Mutating a minibinder against an Aphanomyces astaci protein

The target is the formyl transferase C-terminal domain-containing protein from Aphanomyces astaci, possibly just one domain of it.

Target sequence: MNMQMWRAVGETVGVMCAFASKSVMLIEMHVPSVADVAAMETHMATWTSPPRLDQVDAGSFFYDRFYNALWVRTADTKWVVVTKVQPAGRKVFTPADFANQNKLHPRTQYEFDAVLKE

Starting minibinder: SLEEEFKRRLREVMDALDELEAKGKSSKEIISKAKRLIVYLSIIKSYGMDSPESEKYRKKFLKEAKELKKEIKKKLKKKKKQ

Modelled complex:
């Protein structure tokens, strides 16, 4: 995913991607504050197997129960916080709904994929 | 090190919270208390783990982590009948 797809902040902008071979639209997102990034990365550093932040590729994401959010890695090695998603043919989900539907675990790395035109 | 001790204490709380959530017994109040611990640790690290400025937050962290772990463990024991 390119950096421009992850720069839509403060506006509702649909970014199409895929998860588990299904299309998902990322409906609402924002750039987290410096303080929120520091807190999240501090939390990640306490995990039994902390992610190597310099090796977390763009489009990787983590479900975060404390902000009810998906923390998505950008190509410039920053974060975008996604707060609403819409799987194809479904209603808009919160991150908690999305995590429950897909059985996402906290502290586990997942990947969004690009959606290729058919 | 002091940082690794605080990380361990936070991990213990998070492990207990994971168990509580798996049993459907968590609450927004408990989640908020856990989030506060993360924030305290972030502030402590930003000042320096041993700095005088971090002392207030280190004390809050230690007290609240102990209290929250005890609260979670108490809630977990109530479900032992099943």
């Amino acid at each position: 995913m390119n950096m421009q797809m992850w720069r839509a902040v403060g506006e509702t902008v649909g970014v199409m991607c895929a998860f588990a071979s299904k299309s998902v639209m990322l409906i609402e997102m924002h750039v987290p504050s410096v303080a929120d990034v520091a807190a999240m990365e501090t939390h990640m550093a306490t995990w039994t197997s902390p992610p190597r932040l310099d090796q977390v590729d763009a489009g990787s994401f983590f479900y975060d129960r404390f902000y009810n959010a998906l923390w998505v890695r950008t190509a410039d090695t920053k974060w975008v916080v996604v707060t609403k998603v819409q799987p194809a043919g479904r209603k808009v989900f919160t991150p908690a709904d999305f995590a429950n539907q897909n059985k996402l675990h906290p502290r586990t790395q997942y990947e969004f994929d690009a959606v290729l035109k058919e | 090190s002091l940082e690794e001790e605080f990380k361990r204490r936070l991990r213990e709380v998070m492990d207990a919270l994971d168990e509580l959530e798996a049993k459907g017994k968590s609450s927004k109040e408990i989640i908020s208390k856990a989030k506060r611990l993360i924030v305290y640790l972030s502030i402590i690290k930003s000042y320096g783990m041993d700095s005088p400025e971090s002392e207030k937050y280190r004390k809050k962290f230690l007290k609240e982590a102990k209290e929250l772990k005890k609260e979670i463990k108490k809630k977990l024991k109530k479900k032992k009948k099943q």

All structures and binding changes here are computed predictions, not laboratory observations.

1. K23L against the starting design is a predicted tie. Neither lysine nor leucine at this spot in the binder's first helix keeps in contact with the target, so the start remains the current lead.

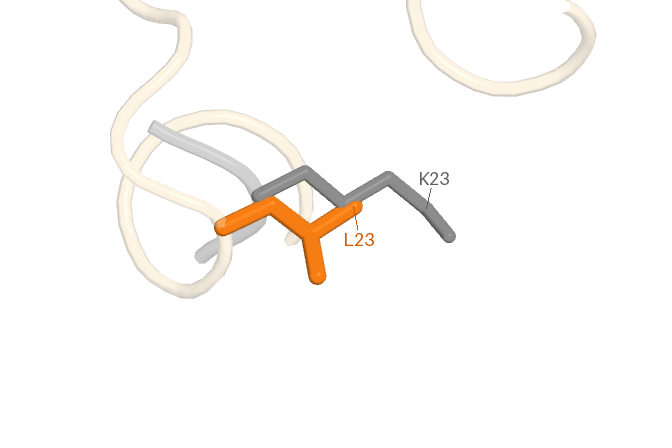
K23L has no target residue near enough to draw; in these close-ups, old side chains are gray, new ones orange and target residues blue. Here and below, any dashes link polar atoms that lie close in one sampled model; the description keeps to bonds found in a majority of the models.

2. The S54A substitution is predicted to be neutral for affinity. This position in the binder's third helix stays clear of the target with or without its hydroxyl, and the mutation is set aside.

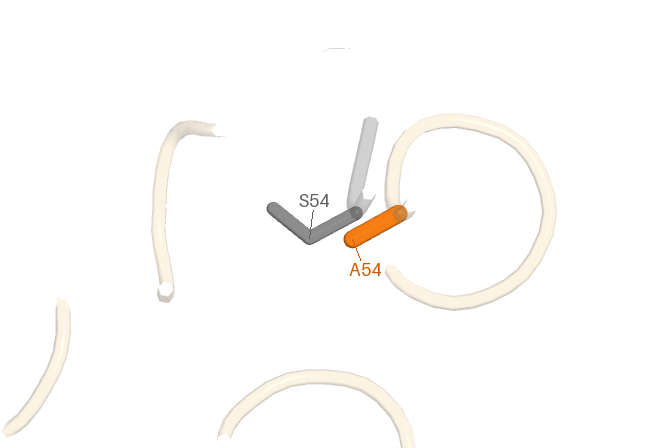
S54A, with no target residue close enough to show.

3. L17Q weakens predicted affinity. L17, in the first helix, rests against the target's R65 and F66, whereas the glutamine variant cannot be placed reliably on the target. A polar amide is probably a poor partner for a phenyl ring and the hydrocarbon stem of an arginine. Leucine stays.

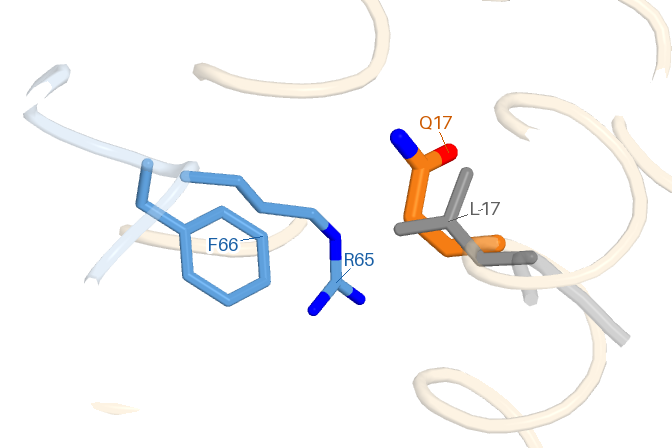
L17Q beside the target's R65 and F66.

4. I72L and the current lead come out about even in predicted binding. Both side chains sit in the third helix without a lasting target contact, and the lead is unchanged.

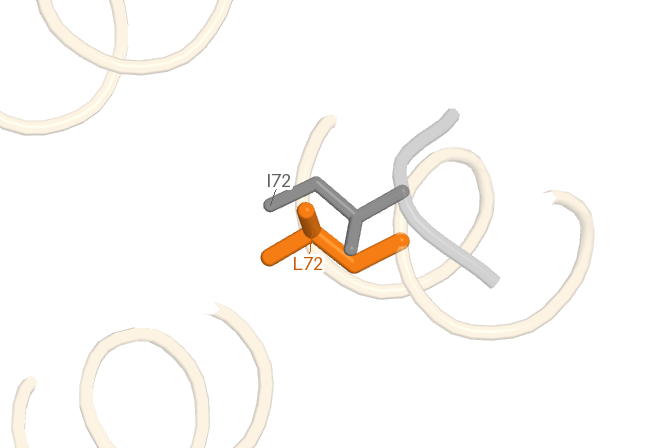
I72L, with no target residue within drawing range.

5. The D18E/L41V/S42A combination reduces predicted affinity. In the lead, D18 forms salt bridges with the target's R65 and R107, while the second helix lays L41 against target T42 and S42 against target A39 and T42. The variant's placement is uncertain. A longer acid, a shorter hydrophobe or a missing hydroxyl could each disturb the fit, and all three are dropped.

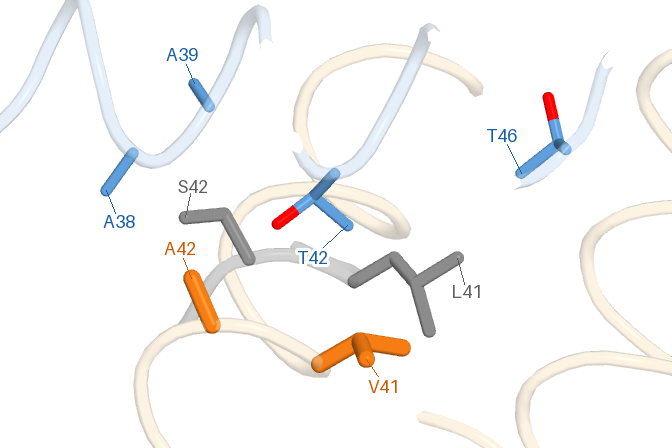
L41V and S42A near the target's A38, A39, T42 and T46.

6. K7Y/L41A lowers predicted affinity. K7, early in the first helix, lies against the target's A45 and T46, and L41 meets target T42, but the variant has no dependable binding geometry. Tyrosine may be too bulky, or alanine too small to reach. Shortening L41 has again accompanied a loss, though never as the only change. The lead stands.

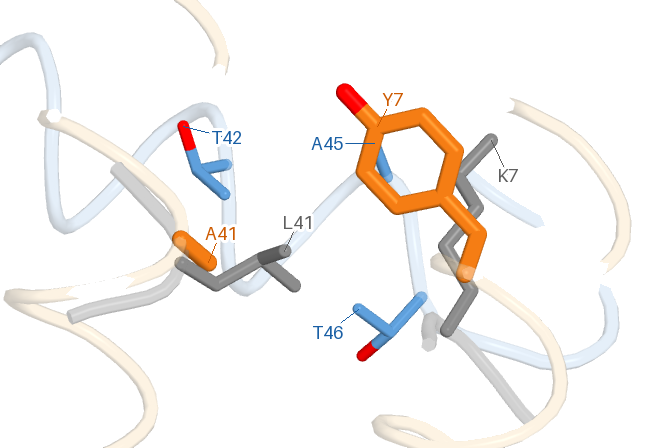
K7Y and L41A with the target's T42, A45 and T46.

7. K7L/R11K/E21D versus the current lead: the predicted advantage goes to the variant. L7 keeps the lysine's contact with target A45 but lets go of T46. K11 gives up the arginine's hydrogen bond to the target's T46 backbone and only grazes T46 and T48. D21 preserves the salt bridge to target R65, without the glutamate's additional packing.

Other contacts shift too: binder I38 gains target T42, binder S42 trades A39 and T42 for A38, and binder L17 loses R65. Leucine plausibly suits the nonpolar A45 better than lysine does, but no mutation can be credited individually. All three enter the new lead.

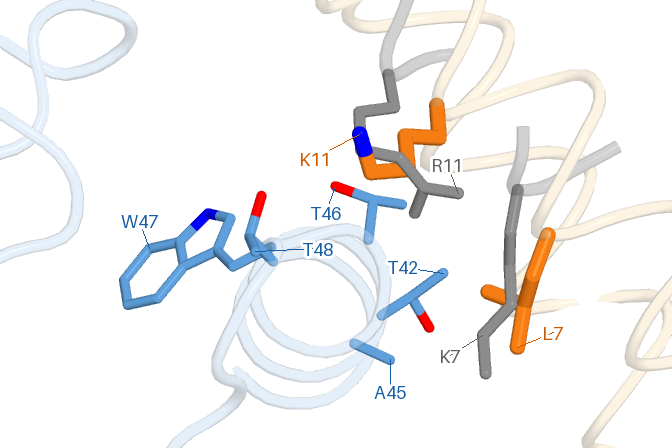
K7L and R11K beside the target's T42, A45, T46, W47 and T48.

8. The M14Q substitution sharply reduces predicted affinity. M14, midway along the first helix, leans on the target's F66, and with glutamine the model finds no convincing complex. The side chains are similar in length, which points to polarity as the problem. Methionine is retained.

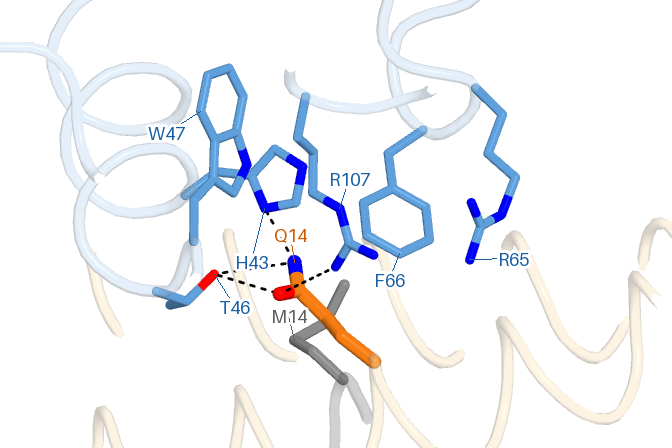
M14Q among the target's H43, T46, R65, F66 and R107.

9. A34P greatly weakens predicted affinity. The small A34 side chain in the second helix touches target F66, and the proline variant has no reliable docked position. Proline lacks the backbone NH that a helix needs for hydrogen bonding, so it may distort this closely fitted stretch. It is discarded.

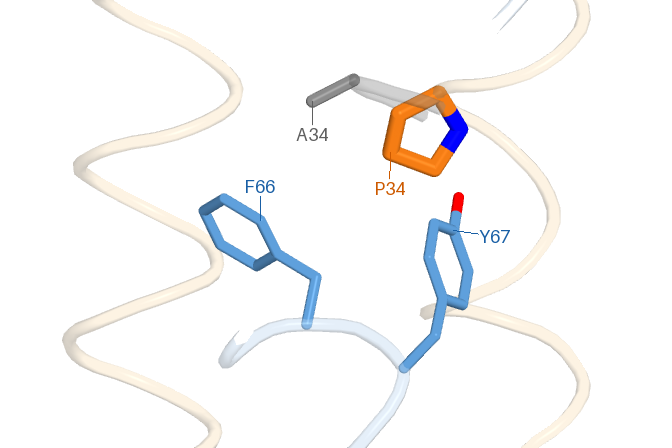
A34P near the target's F66 and Y67.

10. L7H against the current lead: predicted binding favors the lead. The leucine's contact with target A45 gives way to an uncertain placement of the binder. Together with the earlier tyrosine variant, this suggests that a rigid, partly polar ring fits here less well than an aliphatic chain.

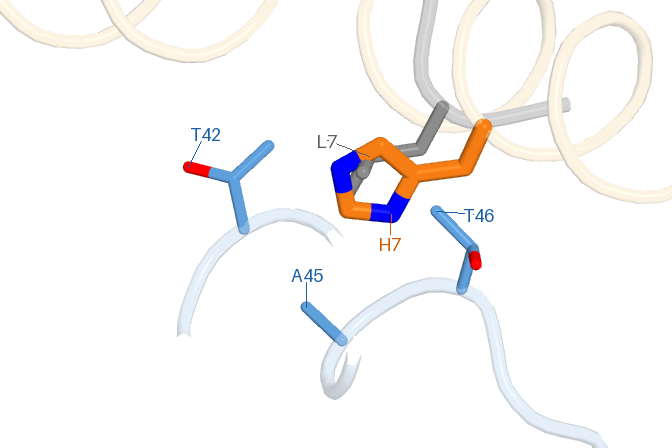
L7H with the target's T42, A45 and T46.

11. The M14L substitution enhances predicted affinity. Where methionine touched target F66, leucine settles against target T46. Meanwhile binder S42 regains target A39, and binder I38 loses target T42. Leucine keeps the position nonpolar and is less flexible than methionine, which may give a better-defined fit. This variant becomes the lead.

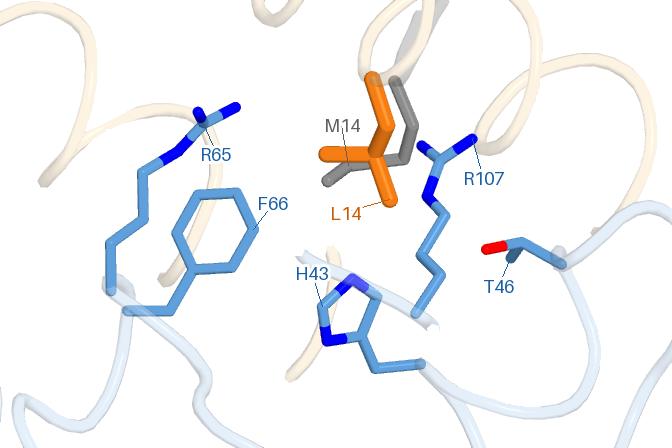
M14L among the target's H43, T46, R65, F66 and R107.

12. D15Y/A34I cuts predicted affinity heavily. In the lead, D15 on the first helix forms a salt bridge with target R107, and A34 meets target F66. The variant cannot be positioned with confidence. Tyrosine removes the complementary charge, and isoleucine may crowd the phenyl ring, so either could be responsible. Neither is kept.

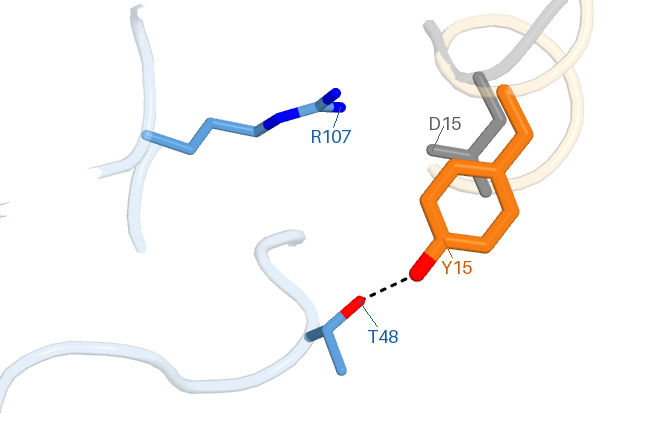
D15Y beside the target's T48 and R107.

13. K11Y/D18Y/K45Y falls far behind the current lead in predicted binding. Beforehand, K11 brushes the target's T46 and T48, K45 in the second helix brushes target T42, and D18 pairs with target R65 and R107. Afterward, no trustworthy arrangement emerges. Losing the acid is a likely cause, although the added rings could also obstruct the interface. The lead holds.

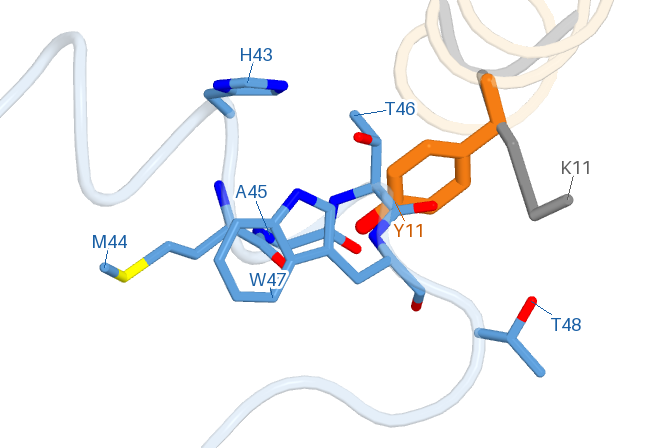
K11Y, with the variant overlaid on the earlier design's pose, near the target's H43, A45, T46, W47 and T48.

14. The K28Q/I31L pair enhances predicted affinity. Both lie in the second helix, where position 28 has no stable target contact before or after, and L31 meets target F66 just as isoleucine did. Leucine's different branching or stronger helix preference might help, but the contacts do not explain the gain or assign it to either mutation. Both are carried forward.

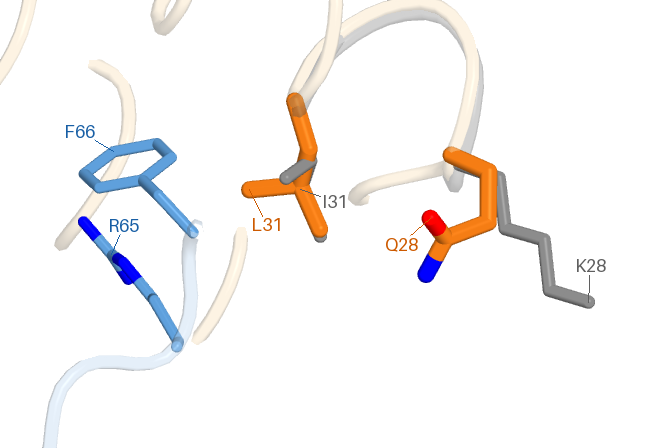
K28Q and I31L with the target's R65 and F66.

15. K11R/L14E/D21G severely weakens predicted affinity. K11 and L14 both lie against target T46 in the lead, and D21 pairs with target R65, while the variant's binding mode is unresolved. Glutamate puts a charge where glutamine already fared badly, and glycine removes a salt bridge and may loosen the helix. The set is dropped.

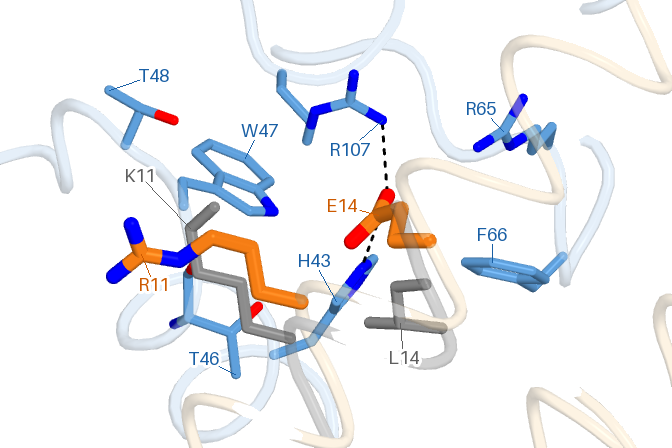
K11R and L14E near the target's H43, T46, R65, F66 and R107.

16. K11R/L14V versus the current lead: a large predicted advantage to the lead. R11 keeps contact with target T46 and restores the hydrogen bond to its backbone. V14, however, loses the leucine's hold on T46 and only skims the target's H43, R65 and R107. Valine is probably too short to fill the site, though the arginine's share of the result is not isolated. K11 and L14 remain.

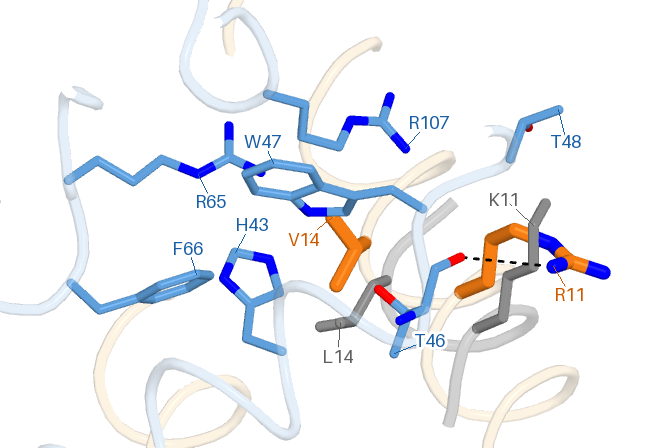
K11R and L14V near the target's H43, T46, R65, F66 and R107.

17. The R8Q substitution raises predicted affinity. Neither side chain at this first-helix position holds on to the target, so contacts offer no explanation. Removing a positive charge from a helix that faces target arginines might help, but that is conjecture. Q8 joins the lead.

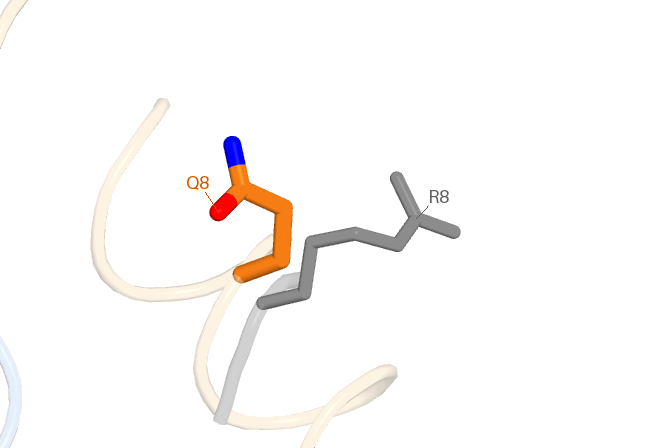
R8Q, with no target residue near enough to appear.

18. D50R/K78E weakens predicted affinity. Both positions are in binder loops and make no persistent target contact in either form. Elsewhere, a backbone hydrogen bond that the lead has by now formed between binder L14 and target R107 disappears. The effect seems indirect, with no clear route from these charge reversals, and both are left out.

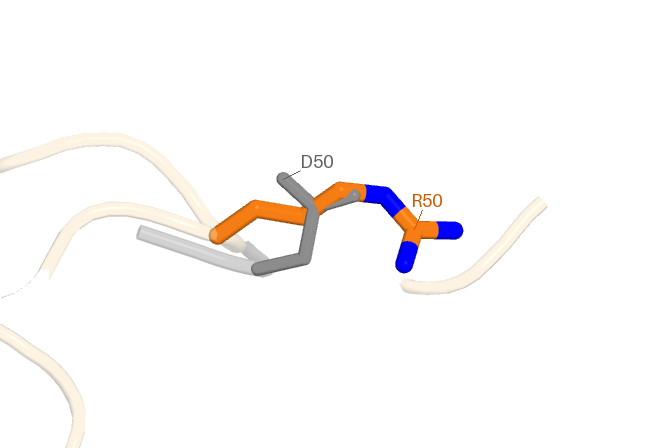
D50R, with no target residue close enough to draw.

19. K35Q against the current lead: predicted binding favors the lead. K35, in the second helix, lies across the target's F66 and Y67, whereas glutamine reaches only F66. Lysine's longer chain probably spans the two rings better, and its charge may interact favorably with them. Lysine stays.

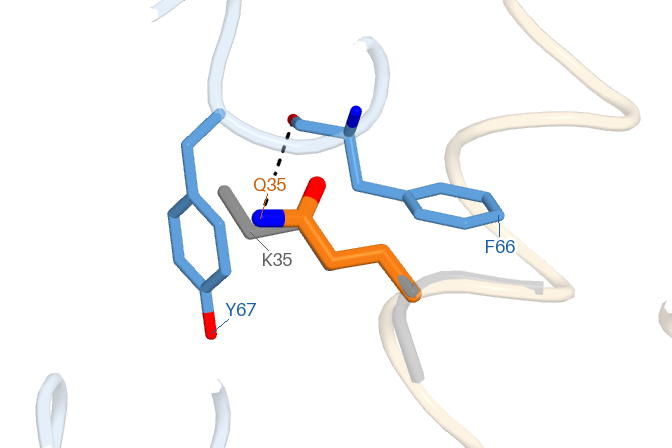
K35Q beside the target's F66 and Y67.

The best design overall is the variant from step 17, which carries K7L/R8Q/R11K/M14L/E21D/K28Q/I31L. It has a confidently modelled interface and is predicted to bind far better than the start.

Final sequence: SLEEEFLQRLKEVLDALDELDAKGKSSQEILSKAKRLIVYLSIIKSYGMDSPESEKYRKKFLKEAKELKKEIKKKLKKKKKQ

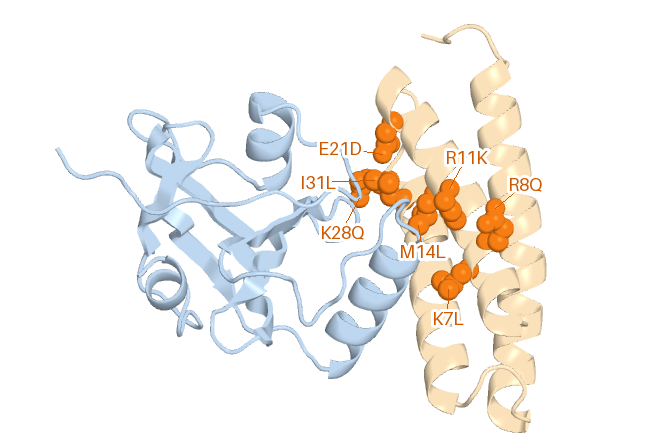
The whole final complex, with the target in pale blue, the binder in pale orange and side chains that differ from the start as orange spheres.

Against this target, the predictions favor nonpolar packing flanked by acids, delivered by the binder's first two helices. The target's F66 is surrounded by binder L17, L31, A34, K35 and I38. Here the predictions favor leucine at 17, a small helix-friendly residue at 34 and a long lysine at 35 that also reaches target Y67.

Along the target's helical patch, binder L7 meets A45, while L10, K11 and L14 gather on T46. Binder I38, L41 and S42 cover the target's A38, A39, T42 and H43. Position 14, which also contacts target R107, looks especially selective: leucine does best, methionine is tolerated, and variants with glutamine, glutamate or valine fare much worse.

The target's R65 and R107 are matched by binder aspartates, with D15 pairing with R107, D21 with R65 and D18 with both. Every variant that removes one of these charges loses heavily, though always alongside other mutations. The predictions also argue against polar replacements at 14 and 17, rings at 7, proline or bulk at 34 and, more tentatively, shorter side chains at 41.